Biochemist: The target is a bacterial response regulator transcription factor, possibly just one domain of it. Where does the antibody Fv sit?

Structural biologist: Across several helices, a loop between them and the C-terminal tail. All structures and binding effects here are computed, not measured.

Biochemist: The target sequence is: RAAEARQRISCLSLREREVLDRLAEGCSNKAIARDLEISPRTVEIHRMKMMGKLGARHAAEAVRLRIEATGLGDVA

The starting Fv, numbered sequentially along each chain, is: VH: QVQLVQSGSELKKPGASVKVSCKASEYILESYRINWVKQAPGQGFEWMGWILTAFGIPTYAQGFTGRFVFSLDTSVSTAYLQISSLKAEDTATYYCANSRSFVNAYWGQGTTVTVSS VL: DVVMTQTPPSLPVNPGEPASISCRSSQSVDDKWVLNYLHWYLQKPGQSPQLLIYKGTKRFSGVPDRFSGSGSGTDFTLKISWVEAEDVGVYFCSQEGLATTTFGGGTKLEIK

Folding the sequences together gives this model.
């Protein structure tokens, strides 16, 4: 299950992966933009591409997939 | 610099409810997680879960999926822990902590909840 | 689940002596898929926890340089090069990451 999630996430570009990881941490687009030294508009573009590649309709779905990729135990 | 100020200690009877507040002096800067941690008397720490402050999405650790509810009121920069149907085993000090870049650098002062019959 | 095993549970030390506390995780920390990190905290008597060392080796602001952290993977050590009376309390490690947080059982440091 973790291996399946990792395989799906591996299709992301470096920037898309960086955005996903920070979204899963709970960062806002503004915080992500600051950390990556890009504009919030650019963050939104990477976020949309990331969600498209993962087939996620909502950020929560992408975040759930990222957490599955950790391989750690059940968390409610 | 974030300061977390928790509500005062409470004495409760079994079956009652309690709501612990955790007010941040400034809103989450980089990482938007408020963790809740339980410390029973004379014991170590149990992570109860967190809430994502940007989305209001709670995650509960196993063992804390029933009677425990995390919530936020962003208008007053306050996170809440509600415990329903209190049991004697809920007697503990509860801490909130702000997680930034996967580090809980700032902790509230703790709220002691005592459940006695 | 990541289990943190901390030793020793109690550490009586004379003032001026060094102290060493060990923390072992059931699986490797600082993993880019897992995104978890090892930290050290001190809880002085009657106080909330305070961060000492984060991400294995980094001293938090205001922490004296007699405190140091080392290790990687599954084995981590907190060292105090000389113990002072103000160091009394319970030390604990944690792993904190994207999915879970787990605390070690703690080490009570006492002055002999």
């Amino acid at each position: 299950r973790a291996a399946e999630a990792r395989q799906r996430i591996s299709c992301l570009s470096l920037r898309e992966r960086e955005v996903l990881d920070r979204l899963a941490e709970g960062c806002s687009n503004k915080a992500i933009a600051r950390d990556l030294e890009i504009s919030p508009r650019t963050v939104e573009i990477h976020r949309m591409k990331m969600m498209g590649k993962l087939g996620a309709r909502h950020a929560a779905e992408a975040v759930r997939l990222r957490i599955e990729a950790t391989g750690l135990g059940d968390v409610a | 610099q974030v300061q977390l100020v928790q509500s005062g200690s409470e004495l409760k009877k079994p079956g009652a409810s309690v709501k612990v507040s955790c007010k941040a002096s400034e809103y989450i800067l980089e990482s938007y997680r408020i963790n809740w941690v339980k410390q029973a008397p004379g014991q170590g720490f149990e992570w109860m879960g967190w809430i994502l402050t940007a989305f209001g999405i709670p995650t509960y650790a196993q063992g804390f999926t029933g009677r425990f509810v995390f919530s936020l009121d962003t208008s007053v920069s306050t996170a809440y822990l509600q415990i329903s149907s209190l049991k004697a085993e809920d007697t503990a000090t509860y801490y909130c902590a702000n997680s930034r870049s996967f580090v809980n650098a700032y902790w509230g002062q703790g709220t002691t909840v005592t459940v006695s019959s | 689940d990541v289990v943190m095993t901390q030793t020793p549970p109690s550490l009586p030390v004379n003032p001026g002596e060094p102290a060493s506390i060990s923390c072992r995780s059931s699986q490797s920390v600082d993993d880019k898929w897992v995104l978890n990190y090892l930290h050290w905290y001190l809880q002085k008597p009657g106080q909330s926890p305070q961060l000492l060392i984060y991400k294995g080796t980094k001293r938090f602001s205001g922490v004296p340089d007699r405190f140091s952290g080392s290790g990687s993977g599954t084995d981590f050590t907190l060292k105090i090069s000389w113990v002072e009376a103000e160091d009394v309390g319970v030390y604990f490690c944690s792993q904190e990451g994207l999915a879970t947080t787990t605390f070690g059982g703690g080490t009570k440091l006492e002055i002999k």

What does heavy-chain A54T do? The alanine only grazes target G26.

Structural biologist: Predicted affinity holds level, so the start remains the current lead. Threonine hydrogen-bonds to the target's G26 backbone and touches C27 and S28, yet these contacts bring no evident benefit.

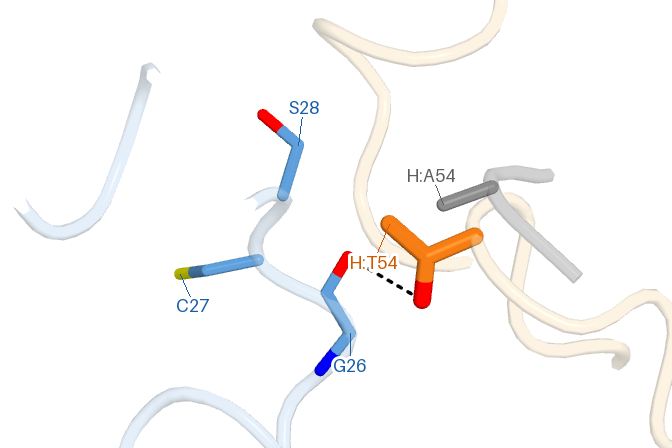
Heavy-chain A54T beside target G26, C27 and S28, with the old side chain gray, the new one orange and the target blue. The close-ups each come from a single predicted structure, whose polar contacts are dashed; the description keeps to bonds found in a majority of the models.

Biochemist: And heavy-chain P58F with light-chain W33M? The proline brushes target A76; the tryptophan lies against target R6, I9, R17 and A69.

Structural biologist: The variant scores about level and is set aside. Methionine keeps the R6 and A69 contacts, but the Fv repositions, gaining contacts at target A59, A60 and I67 while heavy-chain R33 lets go of target A24 and E25. These changes may cancel.

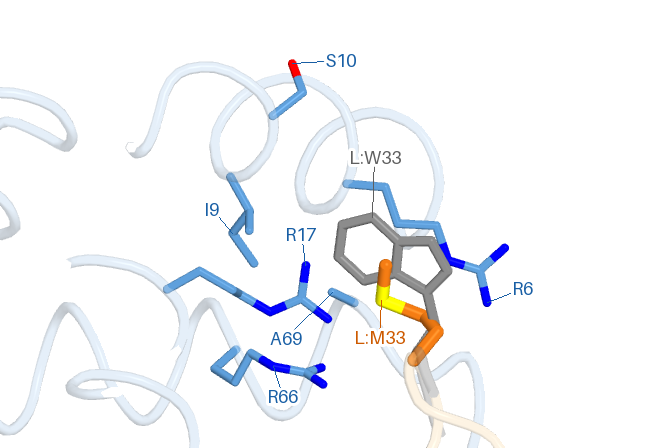
Light-chain W33M near target R6, I9, R17 and A69.

Biochemist: What about heavy-chain F55L, I57L and S101K? F55 skims target L23, I57 has no lasting contact, and S101's backbone bonds to target E25.

Structural biologist: A predicted gain, making this the current lead. The leucines meet target A59 and A60, while lysine keeps the backbone bond and adds a salt bridge to target D35. Better nonpolar fit and charge pairing could both contribute.

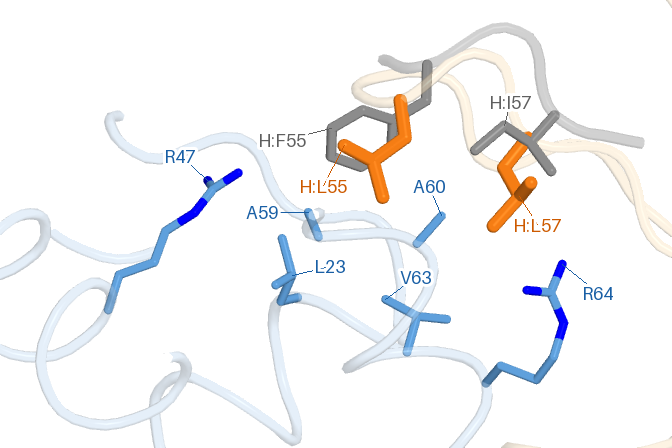
Heavy-chain F55L and I57L near target L23, A59, A60 and V63.

Biochemist: Next is heavy-chain S31F. The serine now hydrogen-bonds to the target backbone at G26 and S28.

Structural biologist: It is predicted to boost binding and is carried forward. Phenylalanine makes no persistent target contact, but heavy-chain E30 gains a salt bridge with target R34. The benefit is probably indirect, perhaps through the loop's position.

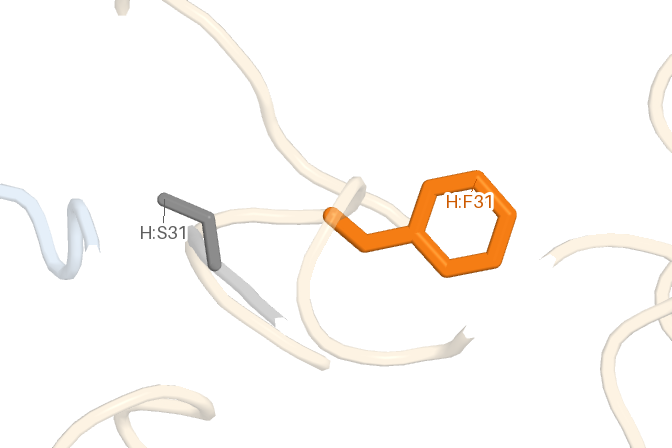
Heavy-chain S31F, with the old binder superimposed on the new pose.

Biochemist: And light-chain L98I with A99S? L98 touches target A24, R66 and T70; A99 touches target T70 and L72.

Structural biologist: Predicted affinity is essentially unchanged, so neither stays. Isoleucine loses T70, and serine hydrogen-bonds to it but loses L72, apparently an even trade.

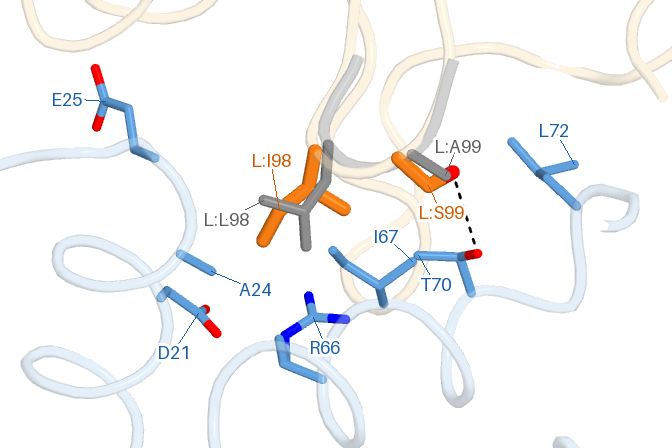
Light-chain L98I and A99S near target A24, R66, T70 and L72.

Biochemist: Suppose light-chain L98I and A99S come with V34L, whose valine rests on target L72?

Structural biologist: This ties with the current lead by the score and is dropped. The longer L34 reaches target T70 too, but light-chain Q27 loses L72, perhaps merely redistributing contact.

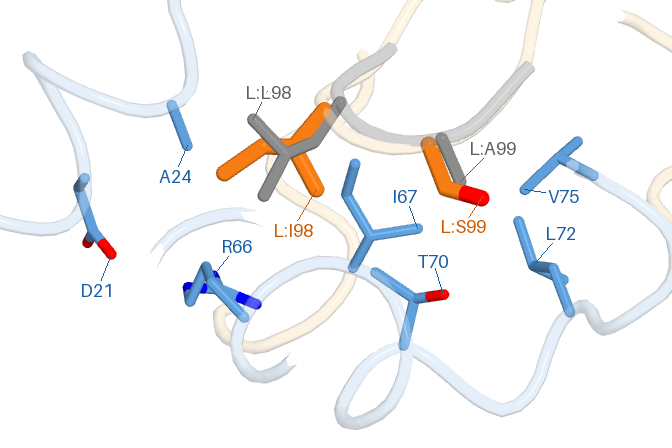
Light-chain L98I and A99S near target A24, R66, I67 and T70.

Biochemist: How about heavy-chain R100Y with light-chain W33N? R100 sits near the like-charged target R34, and W33 covers target R6, I9, R17 and A69.

Structural biologist: Predicted affinity falls. Tyrosine only brushes target E25, and asparagine retains just the backbone bond to target R66. Losing the broad ring may outweigh any relief from repulsion, though the two effects aren't separated.

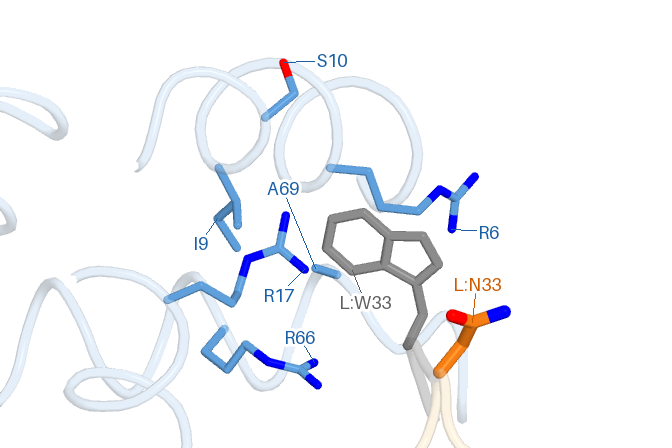
Light-chain W33N near target R6, I9, R17, R66 and A69.

Biochemist: What of heavy-chain I34M, at a position with no sustained target contact?

Structural biologist: It scores below the current lead. Methionine makes no lasting contact either, and light-chain K32 loses its backbone bond to target R17. The contacts offer no clear explanation.

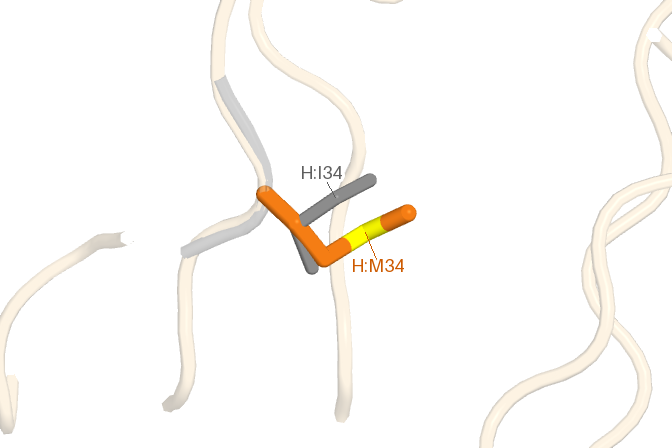
Heavy-chain I34M, with no target residue close enough to show.

Biochemist: And light-chain L98T with T100N? L98 contacts target A24, R66 and T70, while T100 grazes target L72 and V75.

Structural biologist: The pair is superior by the score and becomes the current lead. T98 keeps only T70, and N100 has no regular contact. However, heavy-chain L52 gains target A24, and light-chain D30 forms a salt bridge with target R6. The smaller residue at 98 may let the Fv settle differently, but neither mutation is isolated.

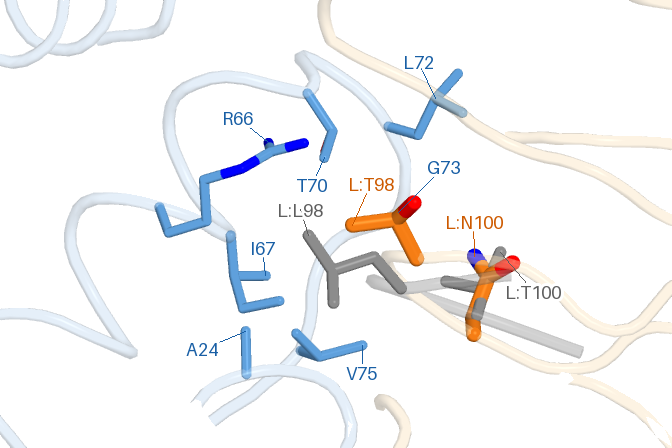
Light-chain L98T and T100N near target A24, R66, T70 and L72.

Biochemist: Now heavy-chain L52N and F102M with light-chain W33N? L52 touches target A24 and G26, F102 lies against target E25, and W33 covers its usual patch.

Structural biologist: A large predicted loss, with no reliable placement of the Fv. Removing two rings and a leucine probably strips too much nonpolar surface.

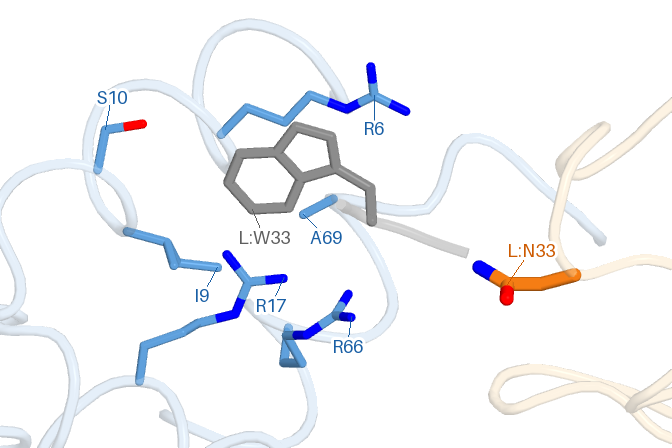
Light-chain W33N, overlaid on the earlier pose, near target R6, I9, R17 and A69.

Biochemist: What about heavy-chain R33Q, T53K and L55I? These positions respectively touch target E25, skim G26 and touch A59.

Structural biologist: Predicted affinity falls sharply, and the binding geometry is uncertain. Losing positive charge beside E25, crowding G26 or changing the branching against A59 could each be responsible.

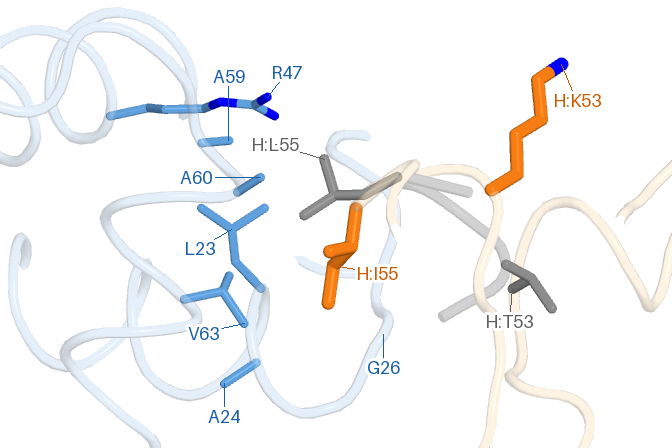
Heavy-chain L55I and T53K, overlaid on the earlier pose, near target G26 and A59.

Biochemist: And light-chain W33N with V34L? W33 still spans target R6, I9, R17 and A69, and V34 now touches target T70.

Structural biologist: The variant scores far below the current lead, without a trustworthy pose. V34L was tolerated in an earlier combination, so suspicion falls on W33N. Asparagine is small and polar, whereas methionine, also tolerated earlier, preserves some nonpolar contact.

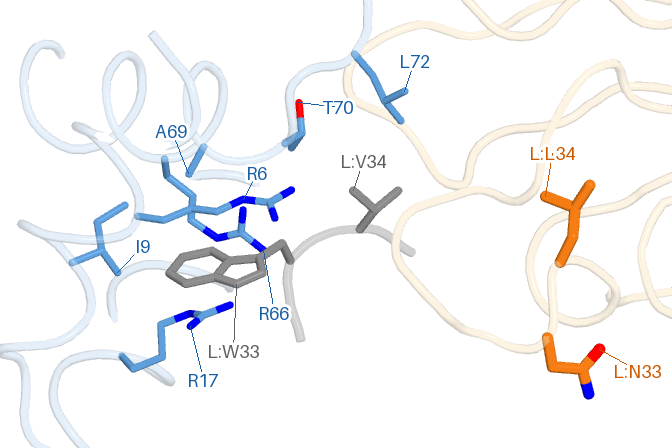
Light-chain W33N and V34L, overlaid on the earlier pose, near target R6, I9, A69 and T70.

Biochemist: How does heavy-chain Y32I fare? The tyrosine lies across target E25, G26, C27 and A31.

Structural biologist: Alone, it is predicted to diminish binding greatly, leaving no dependable docking. A flat ring probably fits this stretch in a way that a short, branched side chain cannot.

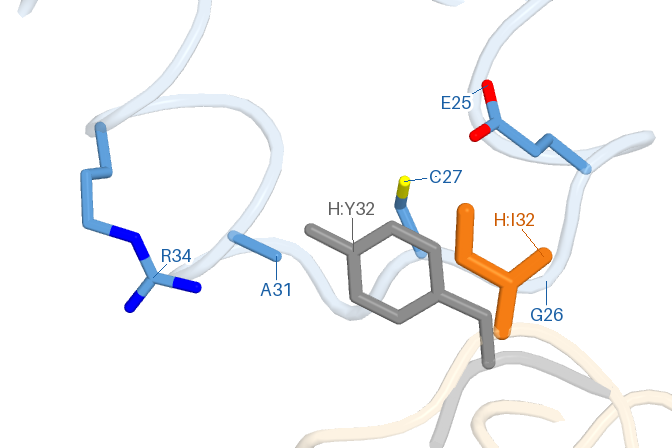
Heavy-chain Y32I, overlaid on the earlier pose, near target E25, G26, C27 and A31.

Biochemist: And heavy-chain L52N with A54S? L52 rests on target A24 and G26, and A54 on target S28.

Structural biologist: They are far inferior by the score. Neither new residue holds a contact, and the Fv moves, losing contacts at target E25, A59 and V75. Polarity alone may not explain it, since threonine was tolerated at 54 earlier; losing the leucine is the likelier cause.

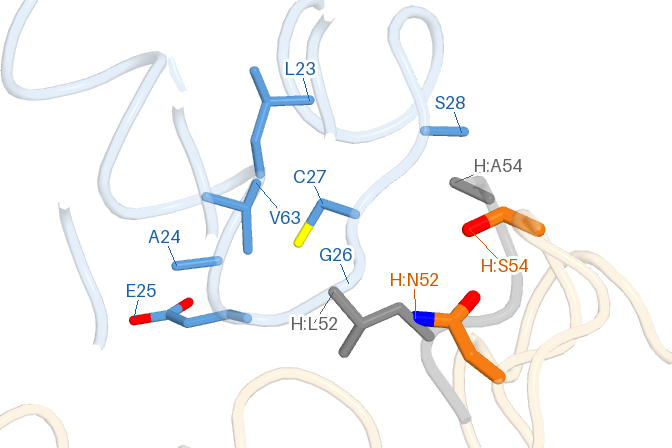
Heavy-chain L52N and A54S near target A24, G26 and S28.

Biochemist: What about heavy-chain L29T with light-chain N36W? L29 just reaches target S28, and N36 has no consistent contact.

Structural biologist: A steep predicted loss, and the Fv cannot be placed with confidence. Direct contacts don't explain it; the mutations may disturb the antibody's own loops.

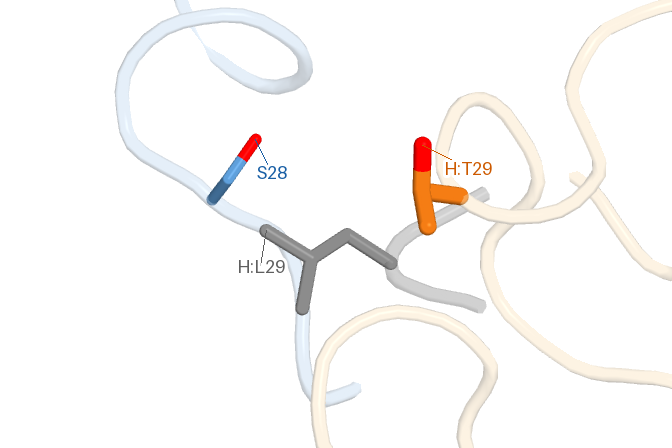
Heavy-chain L29T near target S28.

Biochemist: And heavy-chain E30T with F102Y? E30 pairs with target R34, and F102 presses against target E25.

Structural biologist: Predicted affinity falls a long way, with no convincing pose. Threonine cannot form the salt bridge, and tyrosine's hydroxyl may be hard to accommodate; either could matter.

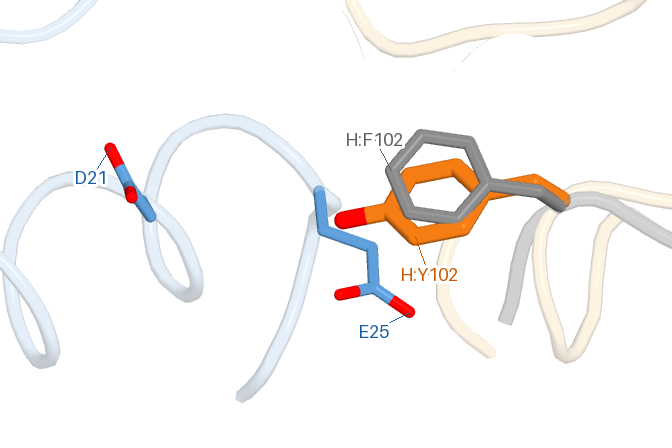
Heavy-chain F102Y, overlaid on the earlier pose, near target D21 and E25.

Biochemist: Which design is best overall?

Structural biologist: The one carrying heavy-chain S31F, F55L, I57L and S101K with light-chain L98T and T100N. It scores far above the start and has a confidently predicted interface. Its sequence is: VH: QVQLVQSGSELKKPGASVKVSCKASEYILEFYRINWVKQAPGQGFEWMGWILTALGLPTYAQGFTGRFVFSLDTSVSTAYLQISSLKAEDTATYYCANSRKFVNAYWGQGTTVTVSS VL: DVVMTQTPPSLPVNPGEPASISCRSSQSVDDKWVLNYLHWYLQKPGQSPQLLIYKGTKRFSGVPDRFSGSGSGTDFTLKISWVEAEDVGVYFCSQEGTANTTFGGGTKLEIK

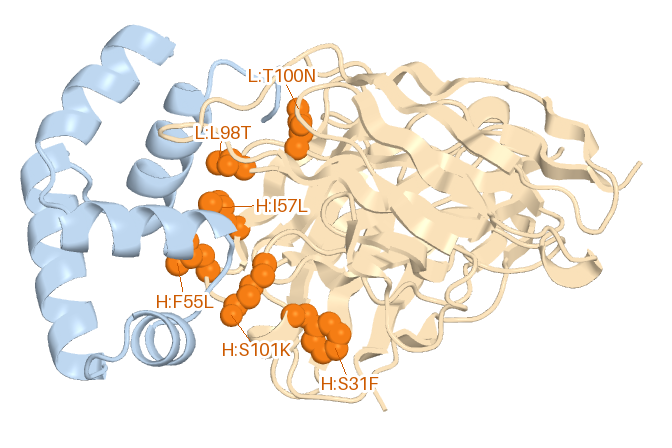
The final complex, with the target pale blue, the binder pale orange and side chains that differ from the start as orange spheres.

Biochemist: So what does this target want from a binder?

Structural biologist: The predictions favor covering the target's A24 to S28 stretch with an aromatic ring at heavy-chain 32, supported by heavy-chain R33, L52 and F102. They favor leucines at heavy-chain 55 and 57 against target A59, A60 and V63, and a large nonpolar residue at light-chain 33 over target R6, I9 and A69. Acidic heavy-chain E30 and light-chain D30 complement target R34 and R6, while small residues at light-chain 98 and 99 meet target T70.

The predictions argue against replacing heavy-chain Y32 with isoleucine and, less cleanly, against asparagine at heavy-chain 52 or light-chain 33. Extra hydrogen bonds need not help, and positions without target contact, such as heavy-chain 31 and 34, can move predicted affinity in either direction.